# Changing a minibinder against Cas6/Cse3/CasE

The target was the type I-E CRISPR-associated protein Cas6/Cse3/CasE from Alphaproteobacteria, a member of a family that processes CRISPR RNA.

Target sequence: MSALQLVRIACDRPALMAFAIARRLSDDDLGYALHLALRLRFGDAAPQPFRLEEPPGRPPFVIGYAANGDALGAAHALPPADAALEAIFPSDPECRPMPELWQAGARFRFKVRVRPLVRYGTRIRAERARSATALLPKAGEVDAFLAACDKAEPGKPLDREAVYRDWLTHRLSPAAVLEDARMERVQRVRTRRSRHDGNGTRATQSYEAAFSGTLEVADPGKFADLLARGVGRHGAFGFGMLTLAPPGPKIV

The starting design was a helical minibinder of 66 residues.

Starting sequence: MSDEEIDELAYKFFKEASSSDKKISKKILEKFFKKHGLDKKEKNAFLSYLVAYLFMHIKGTSFDDE

The target's site comprised strands bearing L6–R8, I63, R96 and G105–K111, the loop from M98 to A104, and the stretch around L244. All structures and outcomes here were predicted by a model, and none was measured. Each step altered the incumbent, the best design so far, and every changed residue belonged to the binder.

## Step 1: K43R and H57S

In helix 3, K43 lay against target Q103, while H57 packed on and hydrogen-bonded to target R96. The model suggested that the K43R/H57S variant probably bound more strongly, and it became the incumbent.

R43 stayed on Q103, and S57 kept a hydrogen bond to R96. Binder N44 gained a bond to Q103, although K40 lost one to the backbone of target A104. A small hydroxyl may suit arginine well, but neither change was tested alone.

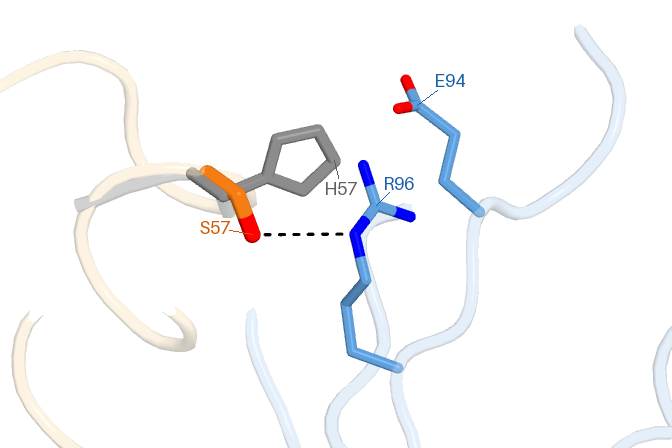
H57S beside target E94 and R96, with the old side chain gray, the new one orange and target residues blue. Each close-up shows one of several predicted models, with close polar atoms joined by dashes; the discussion ignores those that don't recur across predictions.

## Step 2: K26I, V51T and G60S

K26 in helix 2 rested on target L101, V51 in helix 3 sat against target W102, F108 and L244, and loop residue G60 grazed target R58. Against the target, this form was predicted to perform far worse than the incumbent.

I26 added contact with E100, S60 found no steady partner, and T51 lost W102. Placing a hydroxyl in a hydrophobic patch was a plausible cost.

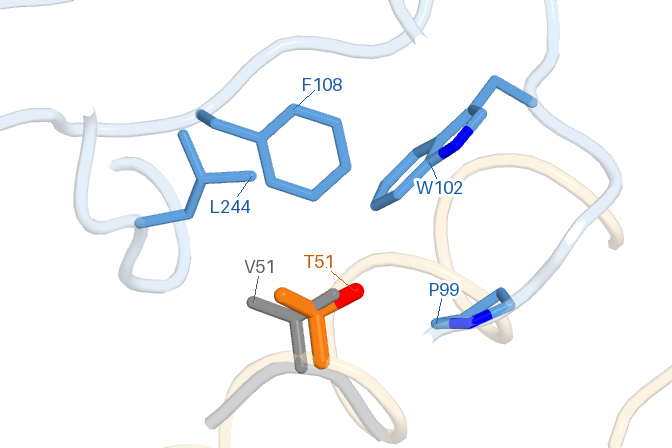
V51T among target P99, W102, F108 and L244.

## Step 3: N44S, S57F and K59H

N44 and S57 hydrogen-bonded to target Q103 and R96, respectively. K59, in the loop after helix 3, packed on target I63 and bonded through its backbone to target R58, with its charge near target R51. The model said these changes greatly weakened the interface.

S44 kept only its contact with A106, F57 lay on R96 without bonding, and H59 shifted to target E53. The lost hydrogen bonds may have outweighed any relief of charge repulsion.

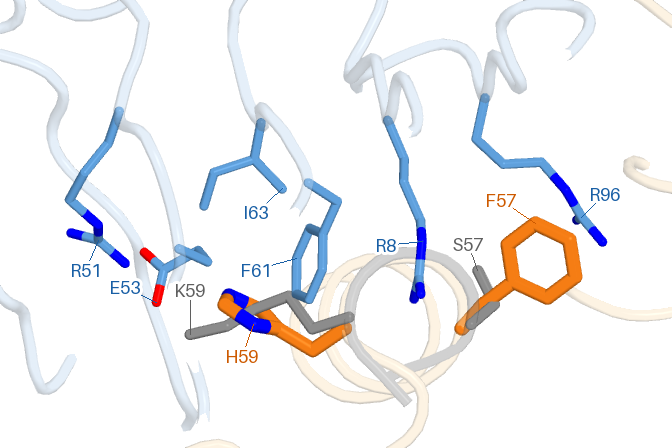
K59H and S57F with target R8, R51, E53, F61, I63 and R96.

## Step 4: E30L, N44A and L47N

E30 in helix 2 hardly reached target L101. N44 contacted target Q103 and A106, and L47 only brushed L101, Q103 and F108. The predicted effect on binding was favorable, and all three changes were carried forward.

L30 packed on L101, and A44 fitted against target G105 and A106. N47 met W102, Q103 and A106 and hydrogen-bonded to the Q103 backbone, while binder S48 gained a bond to the backbone of target R107. Together, the changes appeared to match nonpolar side chains to nonpolar surface and polar ones to exposed backbone.

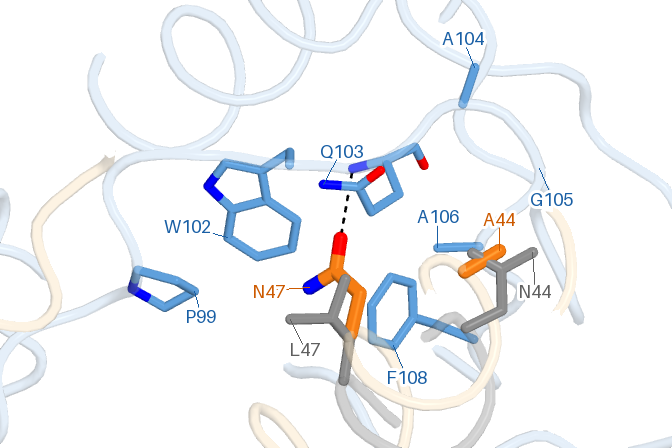
L47N and N44A along target P99, W102–A106 and F108.

## Step 5: I24V, R43T and A44F

Loop residue I24 packed on target P99 and paired backbones with E100. R43 lay on target Q103, and A44 on G105 and A106. The variant was expected to bind far less avidly than the incumbent.

The model could not place it confidently. Phenylalanine may have been too large where helix 3 approached G105, though the other changes could also have contributed.

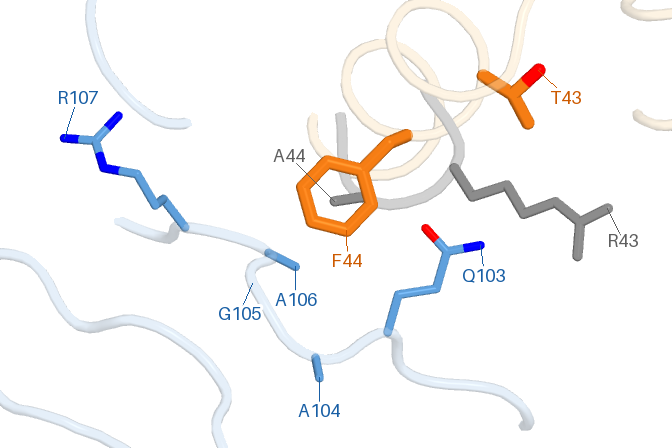
A44F and R43T beside target Q103–R107.

## Step 6: S25K and S48I

Loop residue S25 scarcely met target E100, while S48 bonded to the target's R107 backbone and touched F108. With both changes introduced, binding was predicted to weaken sharply.

K25 remained peripheral. I48 reached target P246 and P247 but could not make the hydrogen bond, and binder A44 and N47 lost contact with G105 and A106, respectively. The larger side chain may have unseated this part of the helix.

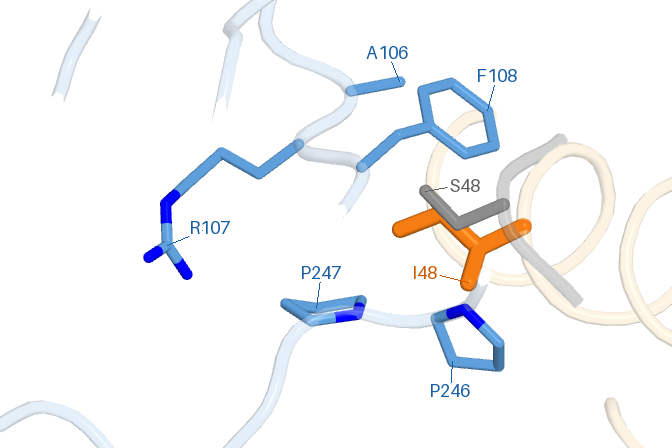
S48I with target A106, R107, F108, P246 and P247.

## Step 7: L30F and V51L

L30 touched target L101, and V51 nestled among target P99, W102, F108 and L244. By the model's estimate, the variant probably bound much less strongly.

No reliable pose emerged. Both changes kept hydrophobic character while adding bulk, which suggested a problem of shape at one or both positions.

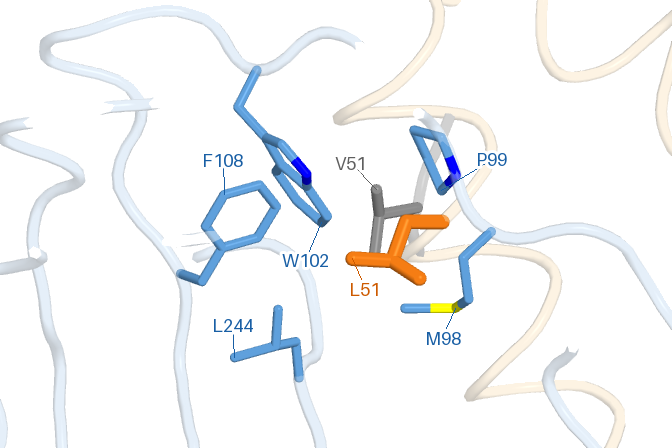
V51L among target M98, P99, W102, F108 and L244.

## Step 8: K26H and A44N

K26 packed on target L101 and bonded through its backbone to E100, while A44 faced target G105 and A106. This form was computed to perform far worse than the incumbent.

Its placement was uncertain. Earlier designs had accommodated N44, so either the arrangement after step 4 left less room or H26 was responsible. The contacts did not settle it.

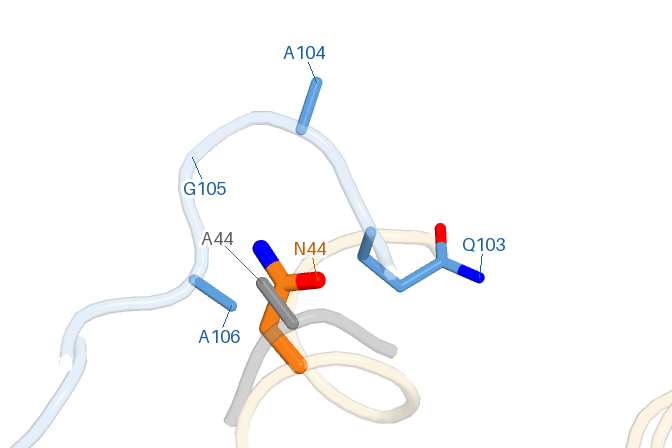
A44N beside target Q103–A106.

## Step 9: K26P, S48N and F55L

K26 held target E100 and L101, S48 met R107 and F108, and F55 in helix 3 covered target L6, I63, T243 and L244. The model indicated a much weaker interface.

It gave no dependable pose. Proline lacks a backbone NH and might have broken the bond to E100, while leucine would offer less surface than the ring at 55.

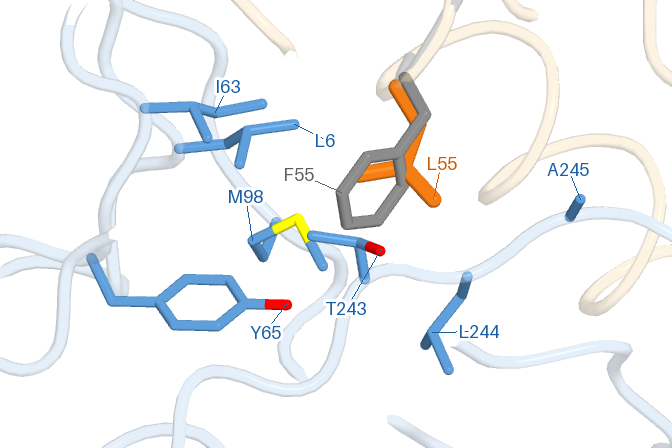
F55L, overlaid on the earlier design's pose, with target L6, I63, Y65, M98 and T243–A245.

## Step 10: L30V, F33L and F55Q

In helix 2, L30 and F33 leaned on target L101 and Q103. F55 occupied the patch around target L6 and L244. The computed verdict was strongly unfavorable.

The binding mode was unresolved. Shrinking the helix 2 side chains and making position 55 polar could each have cost hydrophobic packing.

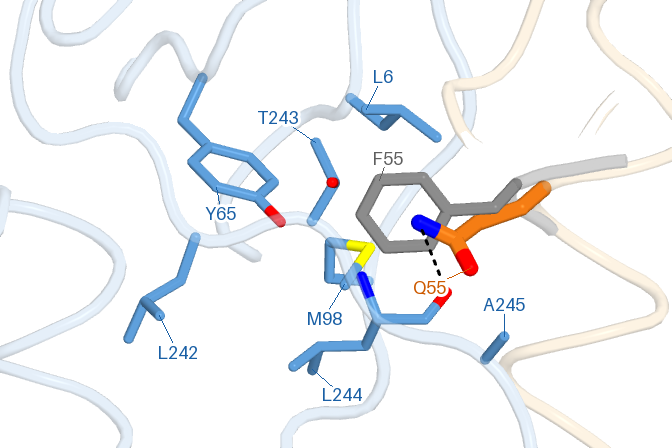
F55Q with target L6, Y65, M98 and L242–A245.

## Step 11: A44I, N47Q and F55E

A44 adjoined target G105 and A106, N47 bonded to the Q103 backbone, and F55 packed around target L6 and L244. The prediction was that this binder should bind much less avidly than the incumbent.

I44 kept its neighbors, and Q47 bonded to the backbones of both L101 and Q103. However, E55 lost target I63 and T243, and binder S48 let go of R107 and F108. A carboxylate between leucines was a likely liability, since burying charge is costly.

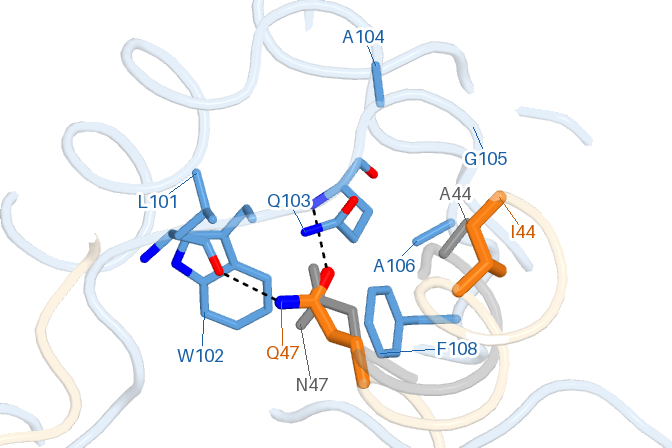
N47Q and A44I along target L101–A106 and F108.

## Step 12: F33N, L54Y, F55V and K59A

F33 touched target Q103, L54 touched M98, and F55 covered the L6 patch. K59 lay on target I63 and bonded through its backbone to R8. Introducing these changes was expected to weaken binding greatly.

No trustworthy complex was obtained. Most of the changes removed packing surface, and Y54 may have crowded M98, but their effects could not be separated.

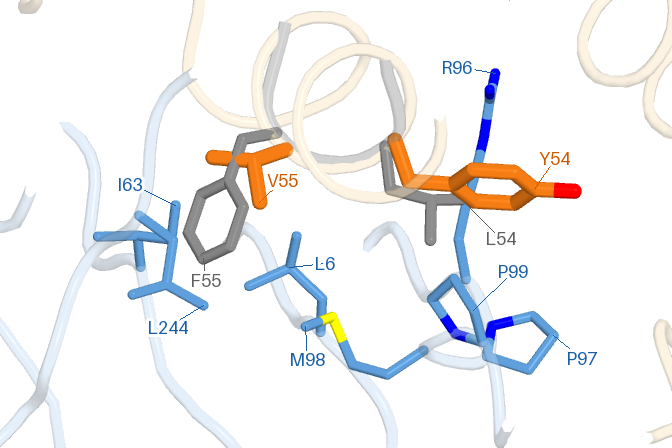
F55V and L54Y with target L6, I63, R96–P99 and L244.

## Step 13: A52G, L54I, K59L and E66L

A52 touched target P246, L54 touched M98, and K59 met target R8 and I63. The terminal E66 had no steady partner. In the model, this variant probably bound more strongly, and it became the incumbent.

I54 spanned R96 and M98. L59 kept the backbone bond to R8 and packed on target F61 and I63, while L66 reached target E53 and K111. G52 largely gave up P246, which binder Y49 now touched. Broader nonpolar packing and one less positive charge near the target's arginines plausibly helped.

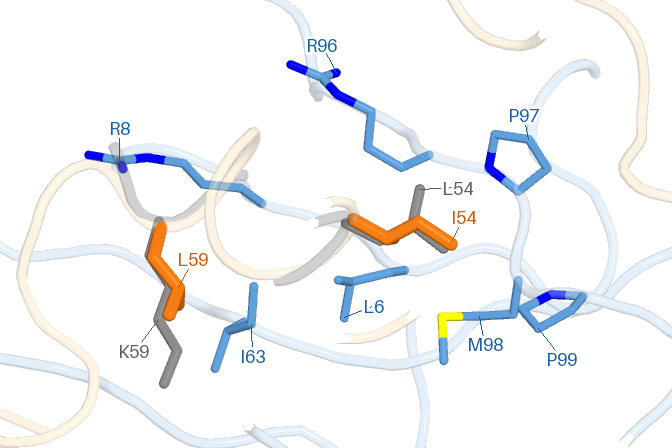
L54I and K59L with target L6, R8, I63 and R96–P99.

## Step 14: L50V, F55S, S57R and F63L

L50 skimmed target P99, F55 packed on L6, T243 and L244, and S57 bonded to R96. In the binder's tail, F63 lay across target R109–K111 and T243–A245. This form was predicted to perform worse than the incumbent.

V50 and L63 made no steady contact, S55 traded its packing for a bond to the L244 backbone, and R57 brought positive charge close to R96. Both the missing rings and the repulsion could have contributed.

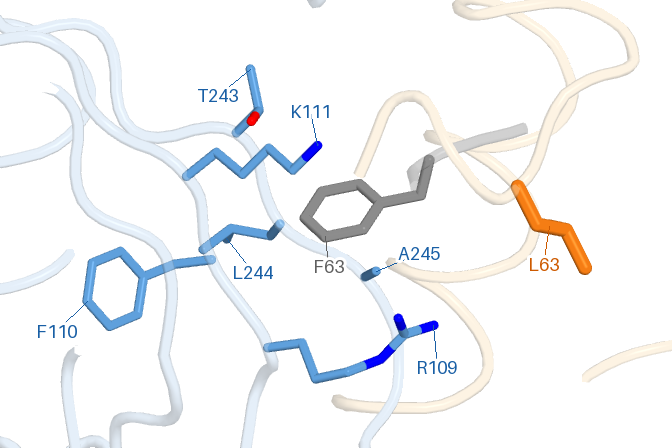
F63L with target R109–K111 and T243–A245.

## Step 15: L29K and L30T

In helix 2, L29 covered target P99 and L101, and L30 also touched L101. The model said the changes weakened the interface.

K29 hydrogen-bonded to the L101 backbone, but T30 hardly touched that residue, and binder I24 lost its backbone pairing with target E100. The new bond apparently did not repay the lost hydrophobic cover.

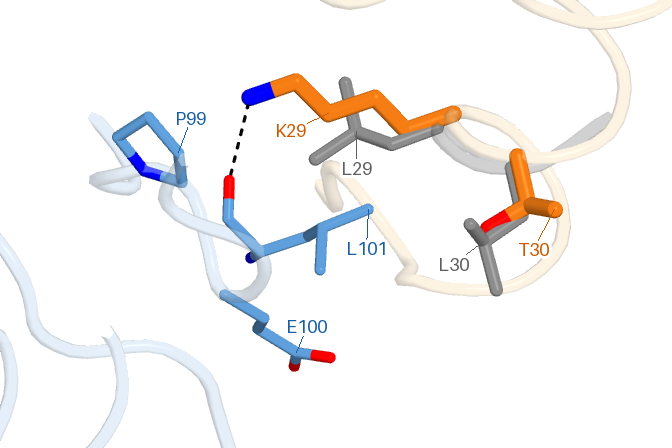
L29K and L30T beside target P99, E100 and L101.

## Step 16: K22L and F55Y

Loop residue K22 grazed target P97, and F55 packed on target L6, T243 and L244. The changes had about no predicted effect on binding, and the incumbent stayed.

L22 remained marginal. Y55 preserved the ring's packing and added hydrogen bonds to target Y65 and the L242 backbone. Those bonds may merely have offset the cost of taking the hydroxyl out of water.

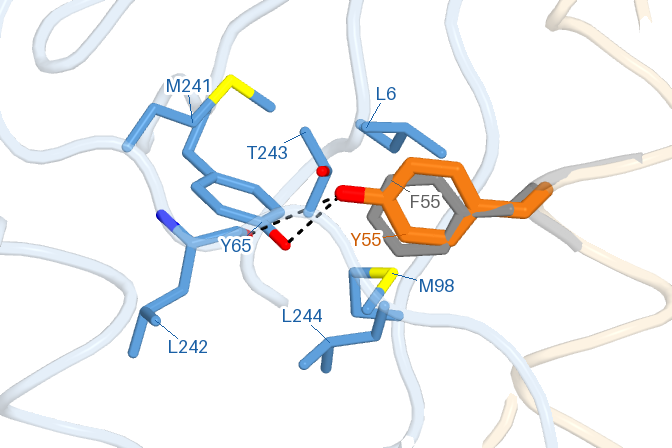
F55Y with target L6, Y65, M98 and M241–L244.

## Step 17: L29K and S57H

L29 packed on target P99 and L101, and S57 bonded to target R96 through both side chain and backbone. The variant was expected to bind far less avidly than the incumbent.

K29 contacted L101 but lost P99, and H57 scarcely reached R96. The drop exceeded that in step 15, which shared L29K, suggesting that the bonds to R96 mattered. The starting H57 had bonded to R96, so histidine's fit seemed to depend on its surroundings.

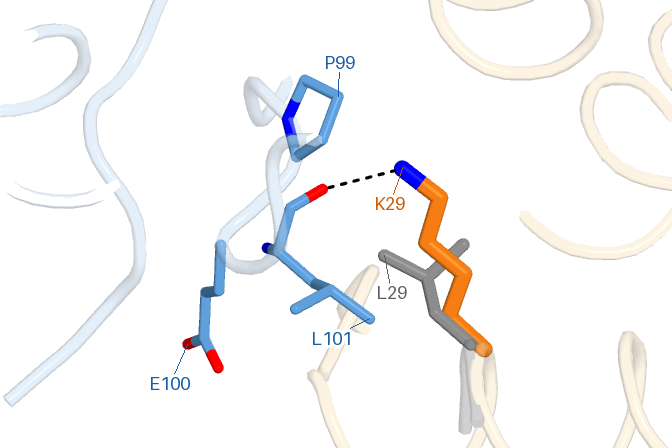
L29K beside target P99, E100 and L101.

## What the predictions favored

The best design came from step 13 and carried E30L, K43R, N44A, L47N, A52G, L54I, H57S, K59L and E66L. Its modelled interface was confident, and it was predicted to bind far better than the start.

Final sequence: MSDEEIDELAYKFFKEASSSDKKISKKILLKFFKKHGLDKKERAAFNSYLVGYIFMSILGTSFDDL

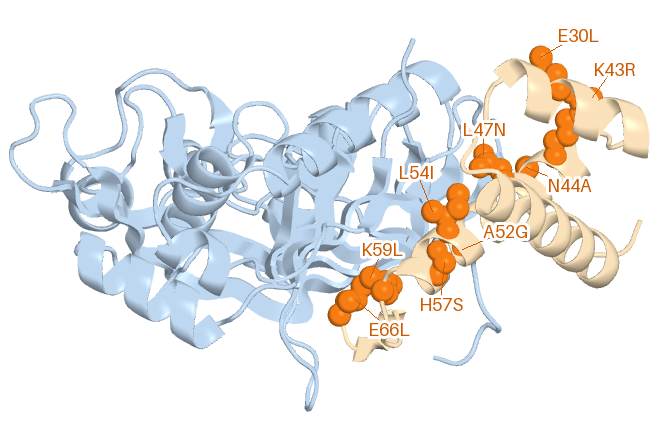
The final complex, with the target pale blue, the binder pale orange and side chains that differ from the start as orange spheres.

Because changes came in groups, these preferences were inferences. The predictions favored a hydrophobic center, with valine at binder position 51 against target W102, F108 and L244, and phenylalanine or tyrosine at 55 against L6 and L244. Binder I24, L29 and L30 covered the target's P99–L101 loop. Binder I54, I58 and L59 extended the packing toward target R96, R8 and I63, and the ring of binder F63 lay between target K111 and L244.

Around that center, the predictions favored compact side chains: alanine at 44 against target G105, asparagine at 47 and serine at 48 for the Q103 and R107 backbones, and serine at 57 for R96. They pointed away from extra bulk at 44, 48 and 51, polar replacements at 29, 30 and 51, loss of the rings at 55 and 63, and positive charge beside target R96.